Sixteen successive designs of a nanobody against a pilus assembly protein domain

The target was the N-terminal domain of a pilus assembly protein from Rhodobacterales; pili are hairlike filaments on bacterial surfaces. The binder was a nanobody, a single antibody domain that usually contacts its target through three loops, CDR1, CDR2 and CDR3. Both chains are numbered sequentially from their first residue. All structures and all changes in binding reported here were computed by a model that scores predicted interfaces; none was measured.

Target sequence: MRYIAHIGLSLCLSLPVGADQVQDNLMIPIIESEGSLVQLEHAASTVFVADPNIASLQVVSNKTVFVLAHMVGKTTLYALDENDDIILQKEIVVHKSLQHLQQQLREQSGS

Starting binder sequence: QVQLQESGGGLVQAGGSLRLSCAASGSTSGIIAMGWYRQAPGKQRELVAAIISKSFTEYANSVKGRFTISRDNAANTVYLQMNSLKPEDTAVYYCNVMRRVAILEIDDYWGQGTQVTVSS

A model of the two together, with the target as the first chain:
């Protein structure tokens, strides 16, 4: 049961149930410079990220947002309803890509 | 259209306390979050504490148990009580207000920043 995009493609067809994660996932892992679609169970009137340096949003609809990761770190995605009650609160965790790290190691070792 | 006035910064010895205030004025209807961020020299601005929605509070792990955020809704003012200050708390502290201006549209407002310096 995984929700990391770099997990092998063979698992995405075997996801059992629920939207993009059956999981009671408390976090959204995203590789730096990539994005993730987040579905809301209820329509939101407000969506935002606590630290915009780490991630930003593009609003797709009142039930779907696209999270774009900018910088390695952690922040929180909030969605509020029309009464300003919190209807979603998930941690966004941005990681470095494996390919980027491998390139840095090659550069440090010289040639 | 929202103006923020910060106060309460300064120089303090390690272990000391400071209280920051930020008063919001102007078009203050629709405020959905108020909080404090800080930026130390050579570092990115980071969240310190925020009040989200009606009363939900979020804190950076490094300040939990030492800092307390609170809000006076009638005065549109947010406070940060900073206790047990450490040299690593040295930074410029910025007030932030997020205001819903339309369905799914938010404006951010930032204060000018107030310096907090904690000497060892």
């Amino acid at each position: 049961m995984r929700y990391i995009a770099h997990i092998g493609l063979s698992l995405c067809l075997s996801l059992p149930v629920g939207a993009d994660q059956v999981q009671d996932n408390l976090m959204i892992p995203i590789i730096e410079s990539e994005g993730s679609l987040v579905q809301l169970e209820h329509a939101a009137s407000t969506v935002f990220v606590a630290d915009p340096n780490i991630a930003s949003l593009q609003v797709v609809s009142n039930k779907t947002v696209f999270v774009l990761a900018h910088m390695v770190g952690k922040t929180t995605l909030y969605a509020l309803d029309e009464n300003d009650d919190i209807i979603l609160q998930k941690e966004i965790v941005v990681h470095k890509s494996l390919q980027h790290l491998q390139q840095q190691l090659r550069e440090q070792s010289g040639s | 259209q929202v103006q923020l006035q910060e106060s309460g910064g300064g120089l303090v010895q390690a272990g000391g306390s400071l209280r920051l205030s930020c008063a919001a004025s102007g078009s203050t209807s629709g405020i959905i979050a108020m909080g404090w961020y800080r930026q130390a020299p050579g570092k990115q601005r980071e969240l310190v504490a925020a009040i989200i929605s009606k009363s939900f509070t979020e804190y950076a792990n490094s300040v939990k148990g030492r800092f307390t955020i609170s809000r006076d809704n009638a005065a549109n003012t947010v406070y940060l009580q900073m206790n047990s200050l450490k040299p690593e708390d040295t930074a410029v502290y910025y007030c932030n207000v997020m205001r819903r201006v339309a369905i799914l549209e938010i404006d951010d407002y930032w204060g000018q920043g107030t310096q907090v310096t904690v000497s060892s």

The site on the target combined a strand running from Ser45 to Val49, a neighboring strand containing Thr76, Tyr78 and Leu80, and an acidic loop containing Asp81, Glu82, Asp84 and Asp85. In the starting model, binder Leu104 in CDR3 lay among target Ala44, Ser45, Thr46, Val47, Val59 and Asn62. CDR2 covered Tyr78 and Ile86 and reached the acidic loop, where binder Lys54 formed a salt bridge with target Asp85. Each design below was compared with the current lead, which at the outset was this starting binder.

Carrying isoleucine 52 to arginine and isoleucine 103 to methionine, the first design was predicted to attach to the target far less firmly. In the lead, Ile52 in CDR2 rested against target Phe48, Tyr78 and Ile86, and Ile103 in CDR3 against Ser45. The model settled on no reliable placement for the variant, so its new contacts could not be read. A charged arginine probably suited the greasy surroundings of position 52 poorly, but the two effects could not be separated. The lead was unchanged.

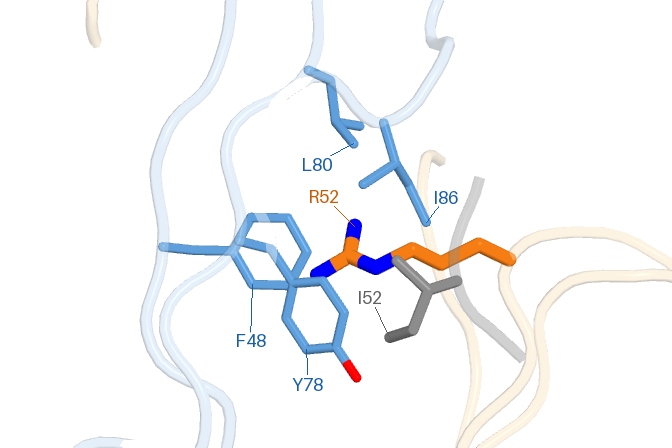
Close-up of isoleucine 52 to arginine laid onto the earlier design's pose, with the old side chain in gray, the new one in orange and target residues Phe48, Tyr78, Leu80 and Ile86 in blue. Each close-up shows one of several predicted models, with close polar atoms joined by dashes; some don't hold up in repeat predictions, and the text doesn't count them.

In the presence of serine 53 to histidine and leucine 104 to glutamine, binding to the target appeared strongly diminished in the model. The Ser53 side chain in CDR2 had hydrogen-bonded to the backbone of target Asp84 and touched Ile86. Leu104 had filled its largely nonpolar surroundings and paired backbone to backbone with target Ser45. Neither new residue was placed dependably. Glutamine is polar, which may have cost contact at position 104, though histidine 53 could also have contributed. The starting binder remained the lead.

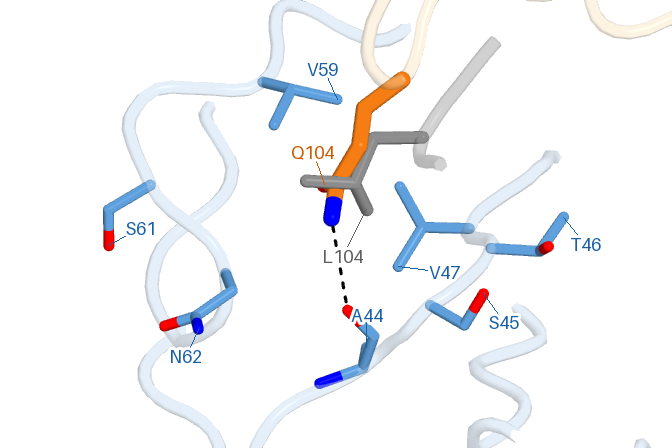
Close-up of leucine 104 to glutamine, with target residues Ala44, Ser45, Thr46, Val47, Val59, Ser61 and Asn62.

Arginine 100 to glutamine, together with isoleucine 103 to proline, was predicted to render the binder far less potent than the current lead at binding the target. Arg100 in CDR3 had hydrogen-bonded to target Thr46 and formed a salt bridge with Asp84, while Ile103 had touched Ser45. The variant's pose was too uncertain to show what replaced these contacts. Glutamine carries no charge and could not have kept the salt bridge, and proline restricts the backbone; either may have mattered. The design was not carried forward.

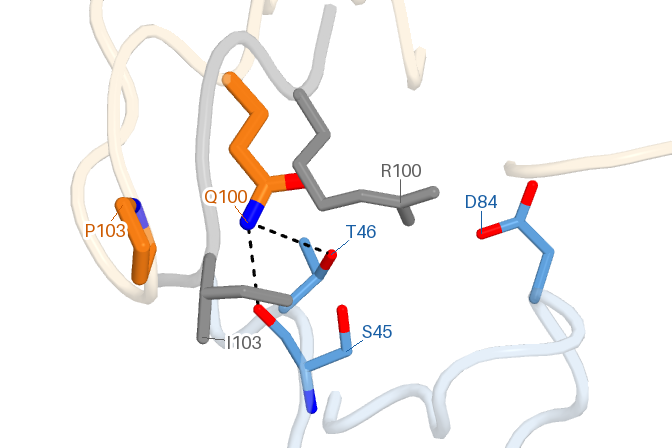
Close-up of arginine 100 to glutamine and isoleucine 103 to proline, with target residues Ser45, Thr46 and Asp84.

Under isoleucine 103 to tyrosine and leucine 104 to serine, the predicted affinity of the binder moved downward. Tyr103 kept the contact with target Ser45 that Ile103 had made. Ser104 retained only marginal contact with Ser45 and Val59, losing the rest of leucine's neighbors and the backbone pairing with Ser45. Binder Ile32 in CDR1 also lost Thr46. The small serine side chain probably left much of the space around position 104 unfilled. The lead stood.

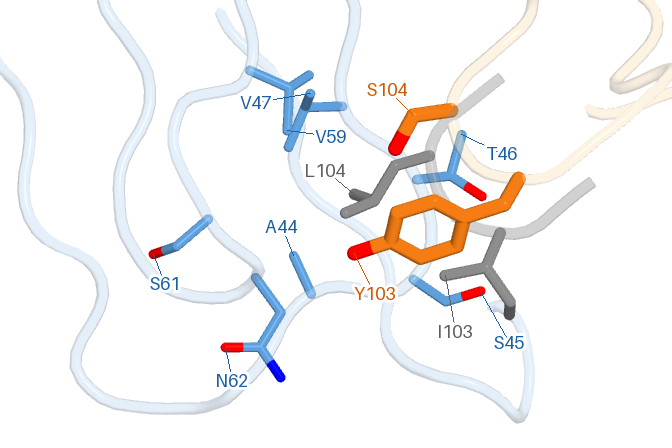
Close-up of leucine 104 to serine and isoleucine 103 to tyrosine, with target residues Ala44, Ser45, Thr46, Val47, Val59, Ser61 and Asn62.

Two changes were then made to the lead: isoleucine 52 to leucine and leucine 104 to glutamine. The predicted outcome for binding was a large decline. Position 52 had contacted target Phe48, Tyr78 and Ile86, and position 104 the pocket around Ser45 and Val59. No trustworthy arrangement emerged for either replacement. Because leucine 52 was still nonpolar, the polar glutamine at 104 was the likelier source of trouble, but the pairing left this unproven. The lead did not change.

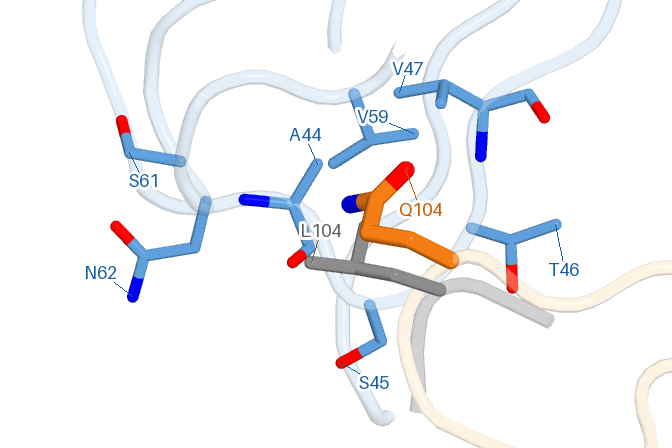
Close-up of leucine 104 to glutamine laid onto the earlier design's pose, with target residues Ala44, Ser45, Thr46, Val47, Val59, Ser61 and Asn62.

In terms of binding, leucine 104 to alanine was predicted to be a step backward from the current lead. This substitution stood alone, so the loss could be assigned to position 104. Leucine had touched six target residues there, from Ala44 to Asn62. The model gave no dependable position for the alanine, but its side chain is also nonpolar and much smaller, which suggests that bulk mattered as well as greasiness. The starting binder stayed in the lead.

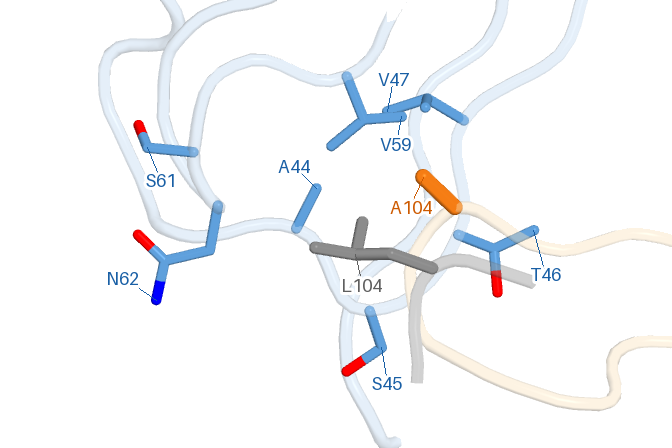
Close-up of leucine 104 to alanine laid onto the earlier design's pose, with target residues Ala44, Ser45, Thr46, Val47, Val59, Ser61 and Asn62.

Carrying serine 53 to leucine and leucine 104 to glutamate, the next design was predicted to attach to the target far less firmly. Leucine 53 could not have reproduced the side-chain hydrogen bond from Ser53 to the backbone of target Asp84. Glutamate 104 brought a negative charge to a mostly nonpolar pocket, a plausible cause of loss. The pose was unreliable, however, and the two contributions could not be divided. The design was set aside.

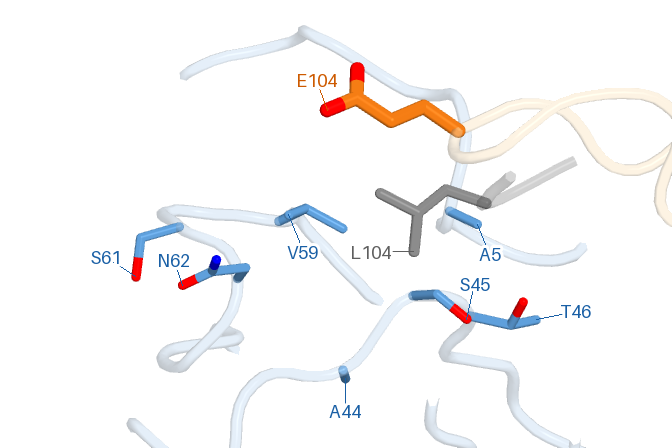
Close-up of leucine 104 to glutamate, with target residues Ala5, Ala44, Ser45, Thr46, Val59, Ser61 and Asn62.

In the presence of phenylalanine 56 to arginine, binding to the target appeared about unaffected in the model. Phe56 in CDR2 had lain against target Tyr78, Ile86 and Gln89. Arg56 kept all three neighbors and added a hydrogen bond to Gln89. The new bond may simply have offset the loss of an aromatic surface. With no predicted gain, the lead was retained.

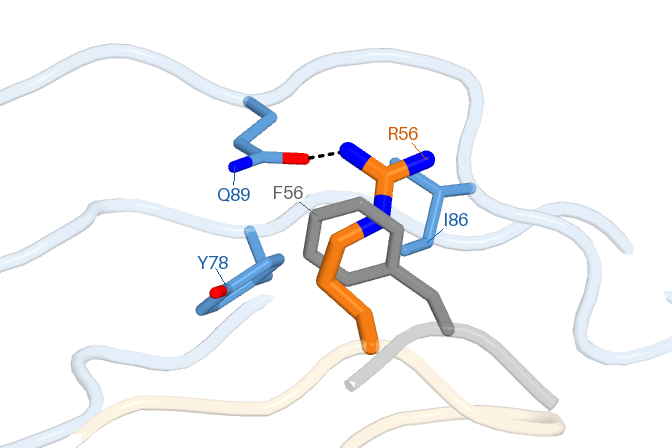
Close-up of phenylalanine 56 to arginine, with target residues Tyr78, Ile86 and Gln89.

Phenylalanine 56 to asparagine, together with arginine 100 to lysine, was predicted to render the binder more potent than the current lead at binding the target. Asn56 exchanged phenylalanine's broad contact for a hydrogen bond to target Tyr78 and a touch on Ile86. Lys100 kept the positive charge but hydrogen-bonded to Ser45, in place of arginine's links to Thr46 and Asp84. Binder Ile32 also gained contact with Asp84. These contacts did not clearly explain the gain, nor which substitution produced it. This design became the current lead, with Asn56 and Lys100 carried forward.

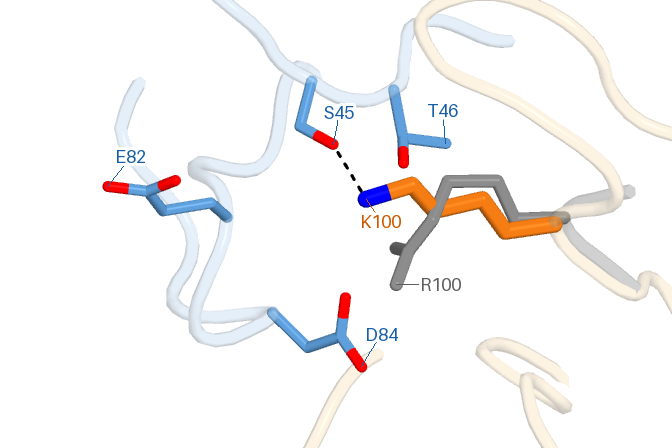
Close-up of arginine 100 to lysine, with target residues Ser45, Thr46, Glu82 and Asp84.

Under isoleucine 52 to tryptophan and lysine 100 to histidine, the predicted affinity of the binder moved sharply downward. In the new lead, Ile52 touched target Phe48 and Tyr78, and Lys100 hydrogen-bonded to Ser45. Neither replacement settled into a reliable position. Tryptophan is much larger than isoleucine and may not have fitted, while histidine is a weaker carrier of positive charge; the result did not distinguish between them. The lead kept Ile52 and Lys100.

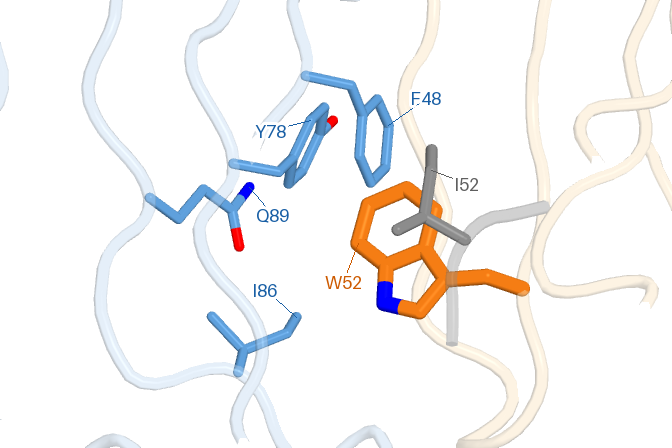
Close-up of isoleucine 52 to tryptophan, with target residues Phe48, Tyr78, Ile86 and Gln89.

Two further changes were made to the lead: isoleucine 52 to phenylalanine and isoleucine 106 to tyrosine. The predicted outcome for binding was a large decline. Ile106 in CDR3 had rested against target Thr46 and Phe48, sharing Phe48 with Ile52. The variant's contacts could not be read with confidence. Both replacements were bulkier aromatics, so crowding was a reasonable suspicion, but either could have been responsible. Both isoleucines were kept.

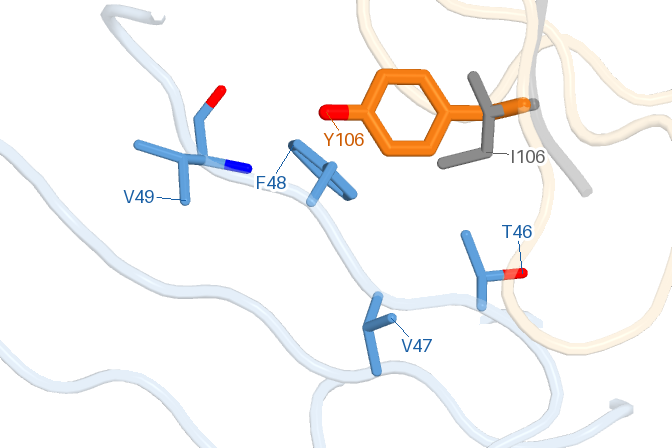
Close-up of isoleucine 106 to tyrosine laid onto the earlier design's pose, with target residues Thr46, Val47, Phe48 and Val49.

In terms of binding, serine 53 to threonine with asparagine 56 to aspartate was predicted to be a step backward from the current lead. Thr53 touched target Leu80 but lost serine's hydrogen bond to the backbone of Asp84 and its contact with Ile86. Asp56 still met Ile86 but lost the hydrogen bond to Tyr78, and binder Ile32 lost Thr46 and Asp84. A new negative charge near the target's acidic loop may have been unfavorable, although the threonine could have contributed too. The lead was unchanged.

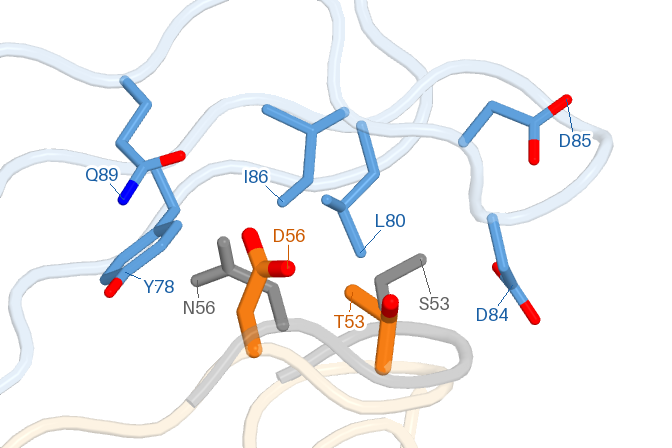
Close-up of serine 53 to threonine and asparagine 56 to aspartate, with target residues Tyr78, Leu80, Asp84, Asp85, Ile86 and Gln89.

Carrying leucine 104 to phenylalanine, the binder was predicted to attach to the target more firmly. Phe104 touched the same six target residues as leucine, Ala44, Ser45, Thr46, Val47, Val59 and Asn62, and kept the backbone pairing with Ser45. Binder Ile32 lost its contact with Thr46. The list of neighbors therefore did not itself account for the gain; a larger nonpolar side chain may have filled the same space more fully. This single substitution was carried forward in a new lead.

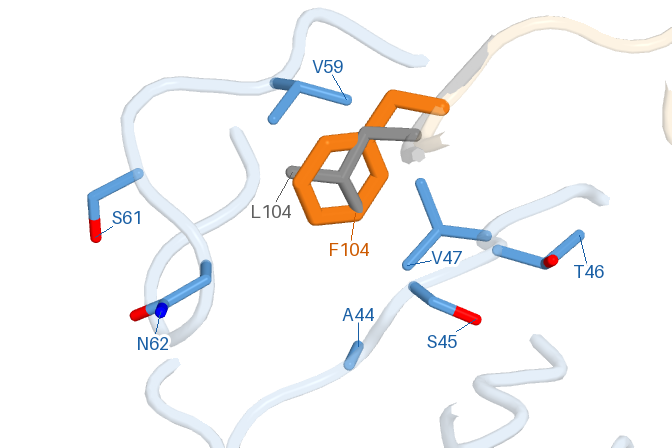
Close-up of leucine 104 to phenylalanine, with target residues Ala44, Ser45, Thr46, Val47, Val59, Ser61 and Asn62.

In the presence of serine 53 to aspartate and methionine 98 to glycine, binding to the target appeared strongly diminished in the model. Asp53 still met target Ile86 but lost the hydrogen bond to the backbone of Asp84. Gly98, in CDR3, made no lasting contact where Met98 had touched Phe48. Nearby, Ile32 lost Asp84, Ile52 lost Ile86, and the salt bridge between binder Lys54 and target Asp85 disappeared. Repulsion between Asp53 and the acidic loop was one plausible reason, but glycine's missing side chain was another. The lead stood.

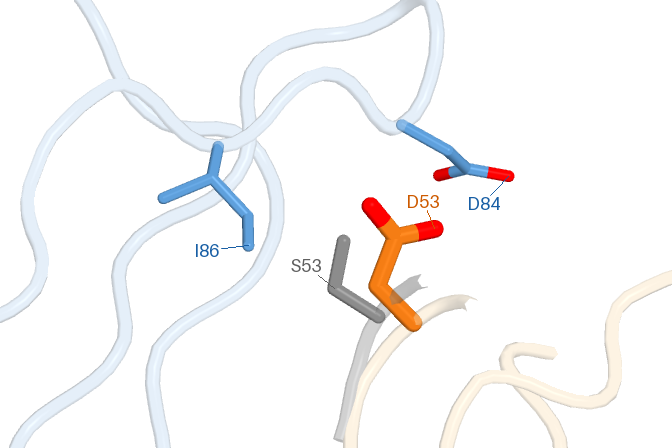
Close-up of serine 53 to aspartate, with the old binder laid onto the new pose and target residues Asp84 and Ile86.

Glutamate 58 to leucine was predicted to render the binder far less potent than the current lead at binding the target. Glu58 in CDR2 had hydrogen-bonded to target Thr76 and Tyr78. Leu58 kept contact with Tyr78 but could form neither hydrogen bond through its side chain, and binder Gln44, in the framework, lost Met71. As the only substitution, it pointed to a real need for a polar group at this position. Glu58 was retained.

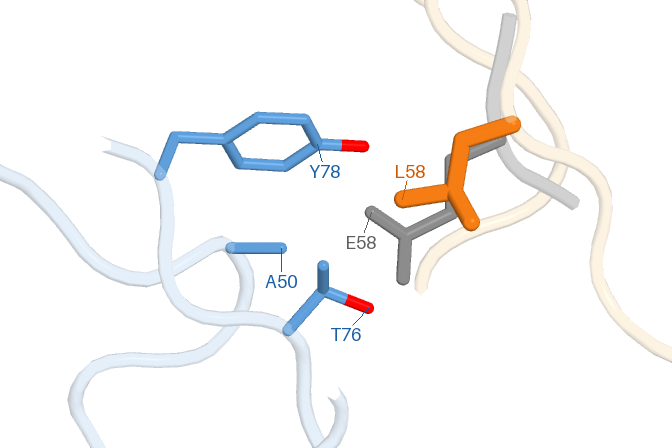
Close-up of glutamate 58 to leucine, with target residues Ala50, Thr76 and Tyr78.

Under alanine 33 to tyrosine and methionine 98 to arginine, the predicted affinity of the binder moved upward. Ala33 in CDR1 had made no lasting contact in the lead, whereas Tyr33 met target Phe48. Arg98 gave up methionine's contact with Phe48, but its side chain hydrogen-bonded to the backbone of Val49 and Ala50 and also touched Ala50. Binder Ile52 lost Phe48. The new aromatic contact and hydrogen bonds plausibly outweighed that loss, though the shares of the two substitutions remained unknown. Both were carried forward.

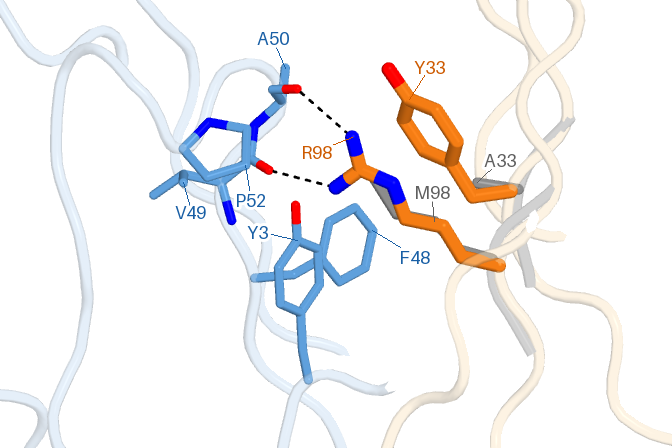
Close-up of methionine 98 to arginine and alanine 33 to tyrosine, with the old binder laid onto the new pose and target residues Tyr3, Phe48, Val49, Ala50 and Pro52.

This last design was the overall best, and its binding was predicted to be far better than that of the starting binder. It carried five substitutions: alanine 33 to tyrosine, phenylalanine 56 to asparagine, methionine 98 to arginine, arginine 100 to lysine and leucine 104 to phenylalanine. In its confidently modelled interface, Lys100 hydrogen-bonded to target Ser45 and also formed a salt bridge with Asp84.

Best binder sequence: QVQLQESGGGLVQAGGSLRLSCAASGSTSGIIYMGWYRQAPGKQRELVAAIISKSNTEYANSVKGRFTISRDNAANTVYLQMNSLKPEDTAVYYCNVRRKVAIFEIDDYWGQGTQVTVSS

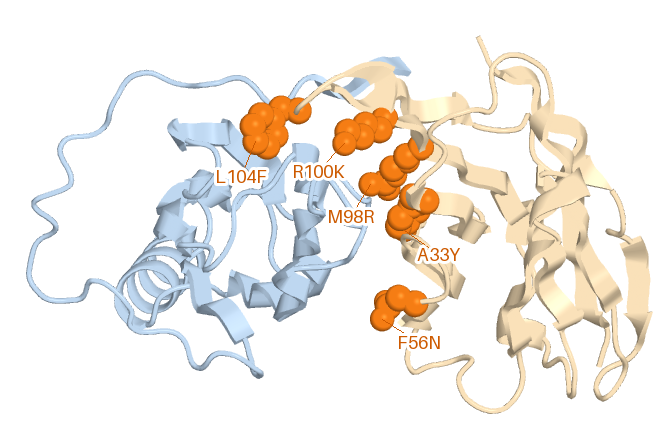
The whole complex of the best design, with the target in pale blue, the binder in pale orange and the side chains that differ from the start shown as orange spheres.

Taken together, the predictions favored a binder that placed a large nonpolar side chain at position 104, among target Ala44, Ser45, Thr46, Val47, Val59 and Asn62. This was the best-supported lesson: phenylalanine improved on leucine and alanine fell short, each tested alone, while serine, glutamine and glutamate appeared only in weaker paired designs. Position 58 favored glutamate, which hydrogen-bonded to target Thr76 and Tyr78; leucine alone was costly there. Position 56 was more tolerant, since arginine matched phenylalanine and asparagine belonged to an improved pair, but aspartate appeared in a weaker one.

Other lessons were less certain because the substitutions came in pairs. The predictions favored keeping the small serine at 53, where its side chain reached the backbone of target Asp84, and isoleucine at 52, 103 and 106, since every design that altered these positions lost ground. At position 100, lysine featured in a gain, whereas glutamine and histidine featured in losses, consistent with a preference for a firm positive charge near Asp84. Tyrosine at 33, facing Phe48, and arginine at 98, reaching the backbone of Val49 and Ala50, were favored as a pair. The main things to avoid were polar, charged or undersized side chains in the pocket at 104, loss of the polar group at 58 and, more tentatively, added negative charge facing the target's acidic loop.